# Nanobody swaps against a cyanobacterial nucleotidyltransferase

The nanobody covered a surface of a nucleotidyltransferase from Cyanobacteriota where helices met strands and a loop. This patch mixed hydrophobic side chains with several acidic ones.

Target sequence: MIDQATIYQRLNLTPEQLADFCKQHHILELSLFGSILRDDFRAESDVDVMVQFHPDAHPTFSTLDDMETELKTLFDRDVDLITRKGIEASRNHLRRHNILSSAQVIYGTRSTVSTGHAPISRTDHDLHSSVHQKSVSE

Starting nanobody: QVQLVESGGGLVQAGGSLRLSCAASGSISSIYSMGWYRQAPGKERELVAAIFNSGGRTYYADSVKGRFTISRDNAKNTVYLQMNSLKPEDTAVYYCAAYDRKSRTTYWGQGTQVTVSS

Folding the sequences together gives this model.
Amino acid sequence: MIDQATIYQRLNLTPEQLADFCKQHHILELSLFGSILRDDFRAESDVDVMVQFHPDAHPTFSTLDDMETELKTLFDRDVDLITRKGIEASRNHLRRHNILSSAQVIYGTRSTVSTGHAPISRTDHDLHSSVHQKSVSE
Amino acid sequence: QVQLVESGGGLVQAGGSLRLSCAASGSISSIYSMGWYRQAPGKERELVAAIFNSGGRTYYADSVKGRFTISRDNAKNTVYLQMNSLKPEDTAVYYCAAYDRKSRTTYWGQGTQVTVSS
Repeated sequence: MIDQATIYQRLNLTPEQLADFCKQHHILELSLFGSILRDDFRAESDVDVMVQFHPDAHPTFSTLDDMETELKTLFDRDVDLITRKGIEASRNHLRRHNILSSAQVIYGTRSTVSTGHAPISRTDHDLHSSVHQKSVSE
Repeated sequence: QVQLVESGGGLVQAGGSLRLSCAASGSISSIYSMGWYRQAPGKERELVAAIFNSGGRTYYADSVKGRFTISRDNAKNTVYLQMNSLKPEDTAVYYCAAYDRKSRTTYWGQGTQVTVSS
């Protein structure tokens, strides 16, 4: 597991910036995976991001586009955004295993660097097996 | 303007499958994403699945976890929704939709009814 301070340094990012983004977009947990966690990460590398939304989030085309655009700005590079529920549902068992076993939480209940402005800590036992209970919004 | 032509809805028994198709035409150069929303009686319209022009990335609602697959044929500007293991709760009008990033506008198809009987 790579040190979280190194991750924030690689992204030129503060924990407060990430926490503000996650609160704005109703994100319970944000994880990174892929090259950002390895020694072969370069200045031009994309960042692979996995999010878990609050149950009352209402993703739409425009909100997902806004999130991607804001993350590209925050990370100063292209991002690949997936959802935890989407990858957990994947029938590609190897990809699912590789992502879920290697992903590192940088915002939420498993983060060792406090979110700064996010006083709530969510543990795995607070998450029911299916948490998507809210309707679509625009 | 963007035109969306969709097909593939109908009546199916629980556990069955359907495949929806949506072809896009017109001013599609700034289309960022395409996909399907659905609206069941008495409920708000919800995004079910999306595919993005950048990298072919996808989104799926939790309610369709592992049962629906979105795909795209770029040569035809057509997206498909393969719906497997259908449940009565999937009964809804399904709307193909496309999002124009430049104008921040969502374009809608006419909607197609999917009815899943138990």

All structures and effects came from computer prediction, and none was confirmed by experiment. Nanobody numbering ran sequentially along the chain.

At the start, nanobody Ser33, Tyr37, Leu47, Ala50, Ala97, Tyr99 and Thr106 surrounded target Phe61. Nanobody Arg57 paired with target Asp80, while Arg101 and Arg104 in CDR3 met the target's acidic helix. Each step was compared with the reference, the best design up to that point.

## Step 1: S33P and A97V

With S33P in CDR1 and A97V in CDR3, the nanobody was predicted to bind far more weakly. Both original residues lay against target Phe61, and the variant could not be placed reliably. Proline may have distorted the backbone, or valine may have crowded the ring. The starting design remained the reference.

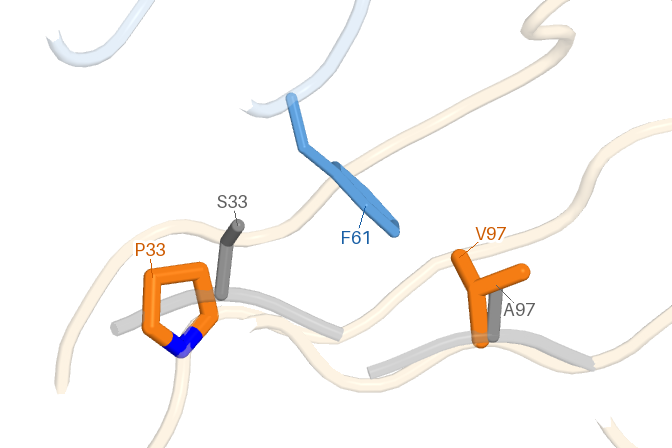
S33P and A97V are overlaid on the reference pose beside target Phe61, with old side chains gray, new ones orange and target residues blue. The close-ups each come from a single predicted structure, whose polar contacts are dashed; only those that persist from model to model count as bonds in the text.

## Step 2: S33I and R57K

Swapping in S33I (CDR1) and R57K (CDR2) gave tighter predicted binding. Ile33 met target Phe61 as serine had, but offered more nonpolar surface. Lys57 kept arginine's salt bridge to target Asp80, added one to Glu68, hydrogen-bonded to the Leu81 backbone and rested on Ile82. Nanobody Tyr99 also gained a hydrogen bond to target Asp65. Either swap could have driven the gain, and both entered the reference.

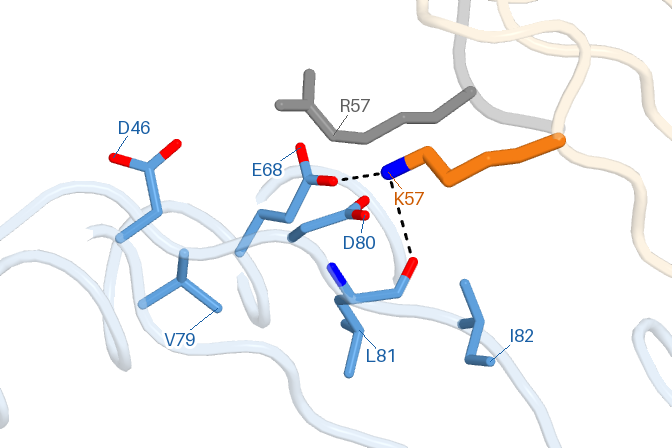
R57K is shown with target Glu68, Asp80, Leu81 and Ile82.

## Step 3: Y32R and Y59E

The pair Y32R (CDR1) and Y59E (CDR2) was predicted to weaken binding greatly. Nanobody Tyr32 had touched target Asp65 and hydrogen-bonded to Glu68, while Tyr59 had covered target Phe53, Pro59 and Leu64. No dependable pose emerged, but a charged glutamate plausibly suited that hydrophobic patch poorly. Both swaps were dropped.

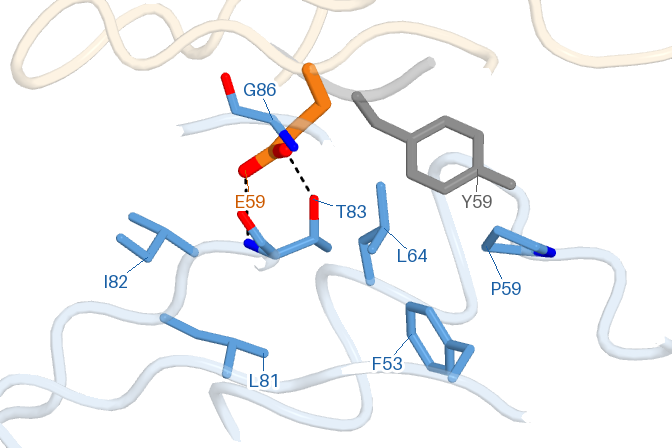
Y59E is shown among target residues including Phe53, Pro59 and Leu64.

## Step 4: I33L and R101L

Predicted binding fell sharply with I33L and the CDR3 swap R101L, so neither was kept. Nanobody Ile33 had contacted target Phe61, and Arg101 had formed salt bridges with target Asp65 and Glu68. Leucine cannot pair with these acids, which offered one explanation, although the variant's placement was uncertain.

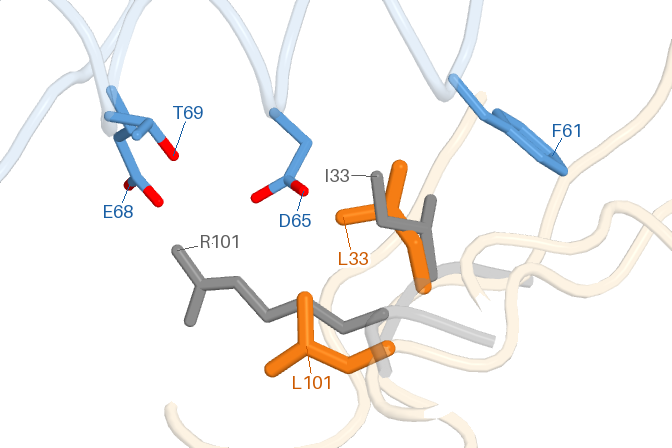
R101L and I33L are overlaid on the reference pose with target Phe61, Asp65, Glu68 and Thr69.

## Step 5: I28T and I33N

A variant carrying I28T and I33N, both in CDR1, was predicted to bind much more weakly. Nanobody position 28 had no consistent target contact before or after. Asn33 still reached target Phe61, but the nanobody shifted, perhaps because a polar amide matched the ring less well than isoleucine. The reference stood.

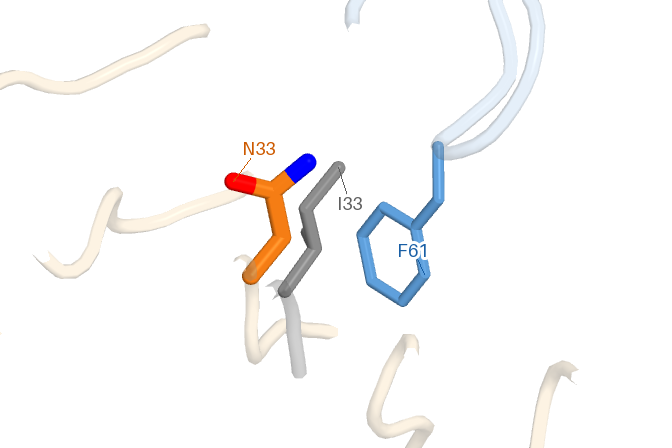
I33N is shown beside target Phe61.

## Step 6: I33V and A50V

Combining I33V with A50V in CDR2 made predicted binding far weaker, and the pair was discarded. Both positions had bordered target Phe61, and the variant found no trustworthy pose. Valine shortened one side chain and enlarged the other, possibly spoiling the fit around the ring.

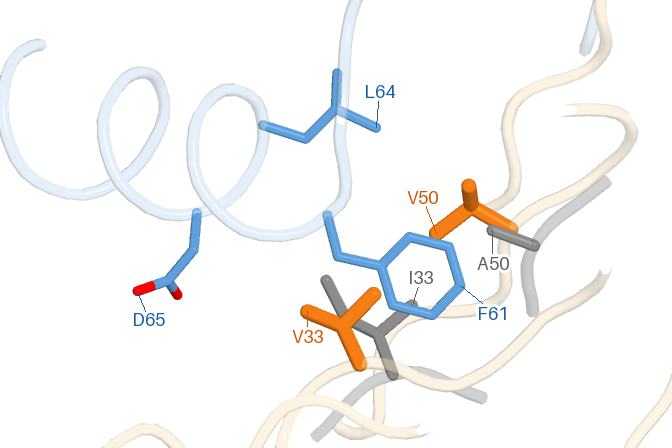
A50V and I33V are shown with target Phe61, Leu64 and Asp65.

## Step 7: Y59R and Y99L

After Y59R and the CDR3 swap Y99L, the nanobody was expected to bind much more weakly. Its Tyr59 had covered the hydrophobic patch around target Pro59, and its Tyr99 had lain against target Phe61, Ser62 and Asp65, hydrogen-bonding to the last. Losing these broad rings may explain why no pose was well defined. Neither swap was retained.

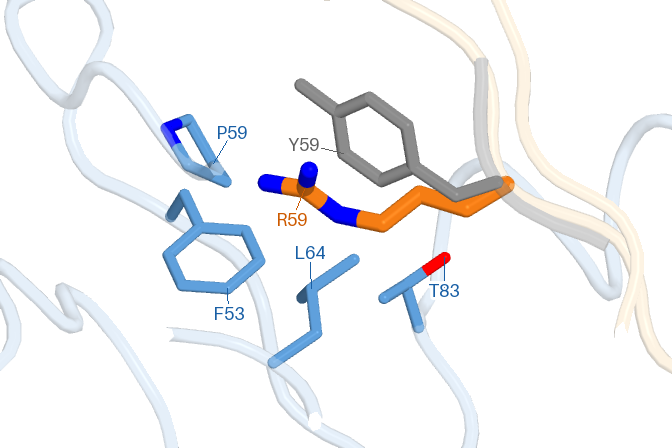
Y59R is overlaid on the reference pose with target Phe53, Pro59, Leu64 and Thr83.

## Step 8: I33N and K57R

Together, I33N and K57R led to far weaker predicted binding. Asn33 stayed against target Phe61. Arg57 preserved the contacts with target Glu68, Asp80 and Ile82 but lacked lysine's hydrogen bond to the Leu81 backbone, and nanobody Arg101 lost its salt bridge to target Glu68. These losses and the polar side chain at position 33 could each have contributed. The reference was unchanged.

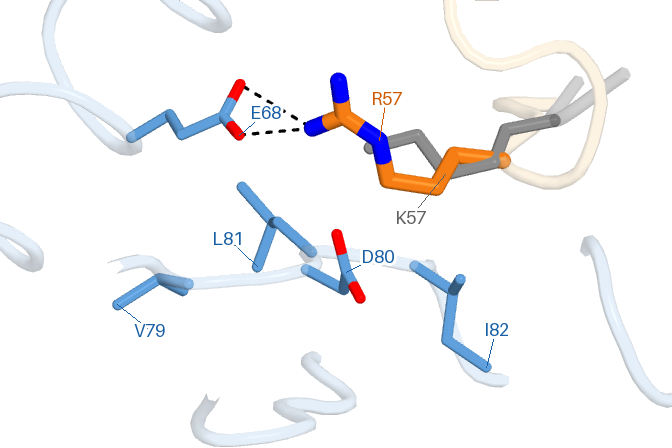
K57R is shown with target Glu68, Asp80, Leu81 and Ile82.

## Step 9: Y32V and Y59L

The Y32V and Y59L variant was predicted to bind more weakly and was set aside. Val32 only grazed target Asp65 and could not hydrogen-bond to Glu68. Leu59 held target Phe53 and Leu64 and reached Thr83, but left Pro59. Nanobody Tyr99 also lost its hydrogen bond to target Asp65. The smaller hydrophobic residues apparently replaced the tyrosines only in part.

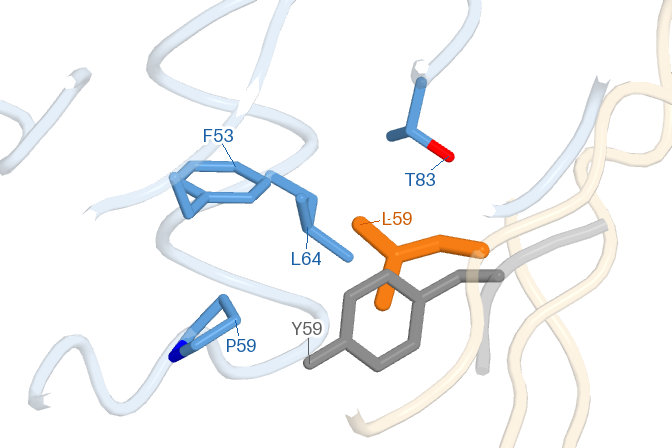
Y59L is shown with target Phe53, Pro59, Leu64 and Thr83.

## Step 10: F52Y and S54D

With F52Y and S54D in CDR2, the nanobody was predicted to bind more tightly and became the reference. Phe52 had rested on target Leu64, whereas Tyr52 only brushed Leu64 and Glu68. Neither serine nor aspartate at position 54 made lasting contact, so the local contacts did not explain the gain. Elsewhere, nanobody Tyr59 reached target Thr83 and Arg104 gained a salt bridge to target Asp65, suggesting an indirect effect.

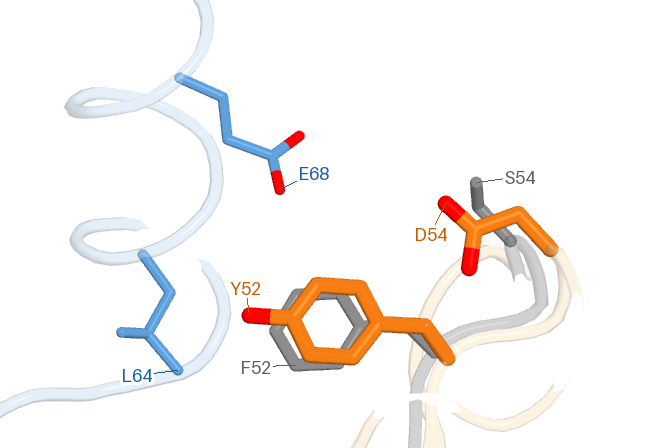
F52Y and S54D are shown with target Leu64 and Glu68.

## Step 11: Y32N and G35F

The CDR1 swaps Y32N and G35F weakened predicted binding severely and were rejected. Nanobody Tyr32 had engaged target Asp65 and Glu68, and Gly35 had sat just within reach of target Phe61. The variant's pose was unresolved. Asparagine may have been too short, or phenylalanine too bulky for the space glycine left.

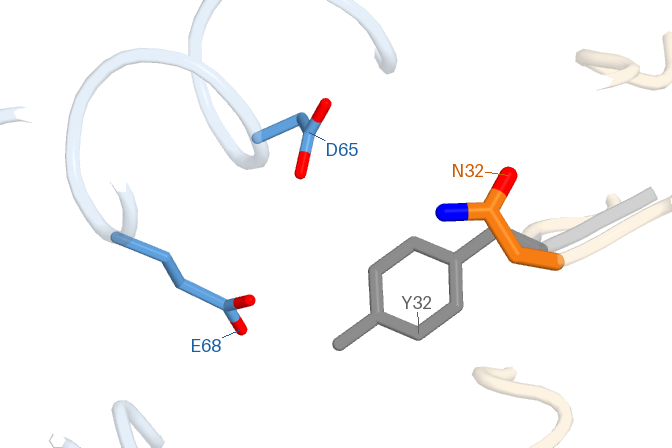
Y32N is overlaid on the reference pose with target Asp65 and Glu68.

## Step 12: Y52E and Y59L

For Y52E with Y59L, the prediction was much weaker binding, and the reference stood. The swaps removed rings beside target Leu64 and left no reliable pose. Leu59 had allowed a defined pose in step 9, so repulsion between nanobody Glu52 and target Glu68 was a plausible factor, though not tested alone.

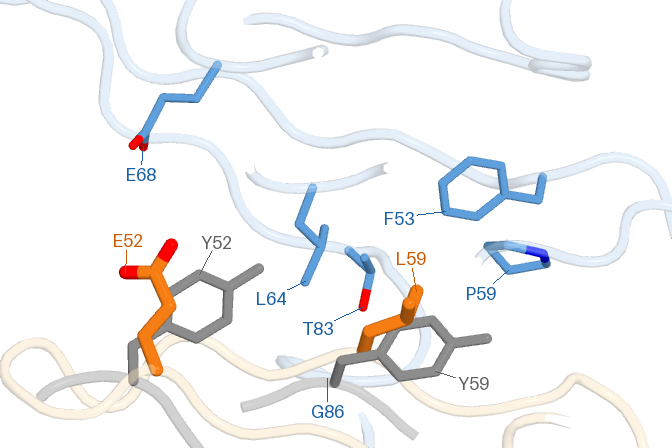
Y59L and Y52E are shown with target Phe53, Pro59, Leu64, Glu68 and Thr83.

## Step 13: Y52F and Y99L

Introducing Y52F and Y99L produced a nanobody predicted to bind more weakly. Phe52 settled back onto target Leu64. Leu99 still touched target Phe61 and Asp65 but lost the Ser62 contact and the Asp65 hydrogen bond. Nanobody Arg104 also lost its bridge to target Asp65, and Arg101 approached the like-charged target Lys72. Poorer polar pairing probably contributed, and neither swap was kept.

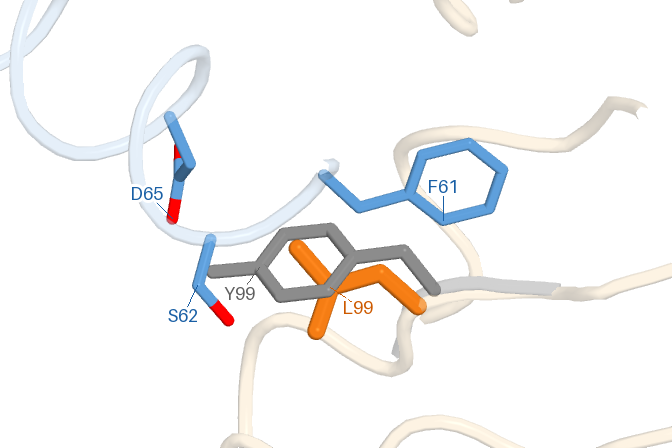
Y99L is shown with target Phe61, Ser62 and Asp65.

## Step 14: G35S and Y52R

Modelled binding was far weaker after G35S and Y52R, so both were dropped. Nanobody Gly35 had only skimmed target Phe61, as Tyr52 had target Leu64 and Glu68. With no credible pose for the variant, these light contacts left the cause unclear, though crowding was possible.

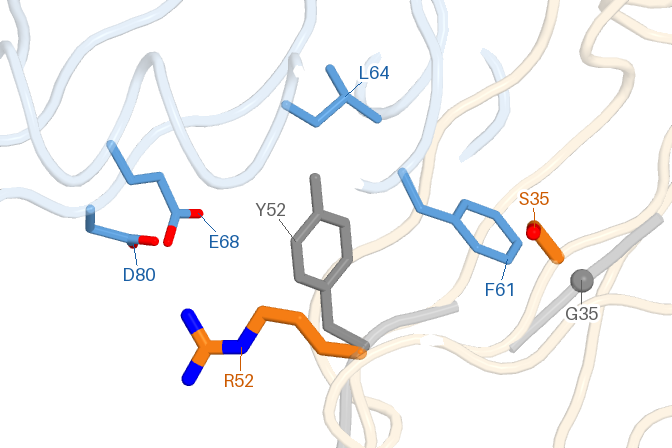
Y52R and G35S are overlaid on the reference pose with target Phe61, Leu64, Glu68 and Asp80.

## Step 15: Y99H and R101K

The CDR3 swaps Y99H and R101K were predicted to make binding much weaker. Both new residues kept their predecessors' contacts, yet the nanobody moved. Its Tyr59 left target Phe53 and Leu64, and its Lys65 no longer rested on target Lys85. Chemically similar replacements thus seemed to disturb distant contacts, and neither was adopted.

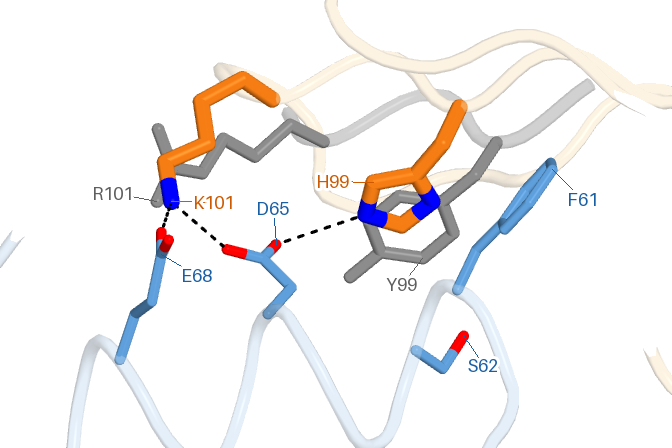
Y99H and R101K are shown with target Phe61, Ser62, Asp65 and Glu68.

## The resulting design

The best design came from step 10 and carried S33I, F52Y, S54D and R57K. It was predicted to bind far more tightly than the start, with moderate confidence in the modelled interface.

Final nanobody: QVQLVESGGGLVQAGGSLRLSCAASGSISSIYIMGWYRQAPGKERELVAAIYNDGGKTYYADSVKGRFTISRDNAKNTVYLQMNSLKPEDTAVYYCAAYDRKSRTTYWGQGTQVTVSS

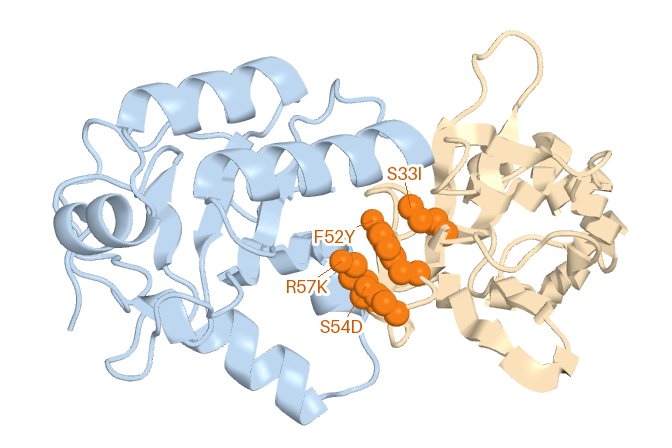
The final complex is shown with the target pale blue, the nanobody pale orange and the swapped side chains as orange spheres.

## What this target wanted

Because swaps came in pairs, preferences at single positions remained inferences. The predictions favored a snug pocket for target Phe61, built from nanobody Ile33, Tyr37, Leu47 and Tyr99, with small residues at 35, 50 and 97. They also favored tyrosine at 59 over the target's hydrophobic patch, and hydrogen-bonding tyrosines at 32 and 99 facing target Glu68 and Asp65.

Positive side chains suited the target's acids: nanobody Lys57 at Glu68 and Asp80, Arg101 at Asp65 and Glu68, and Arg104 at Asp65 and Asp66. The predictions disfavored variants that enlarged the small pocket residues, replaced Ile33 or Arg101 even with close relatives, put a charge at position 52, or gave up the tyrosines at 32, 59 or 99.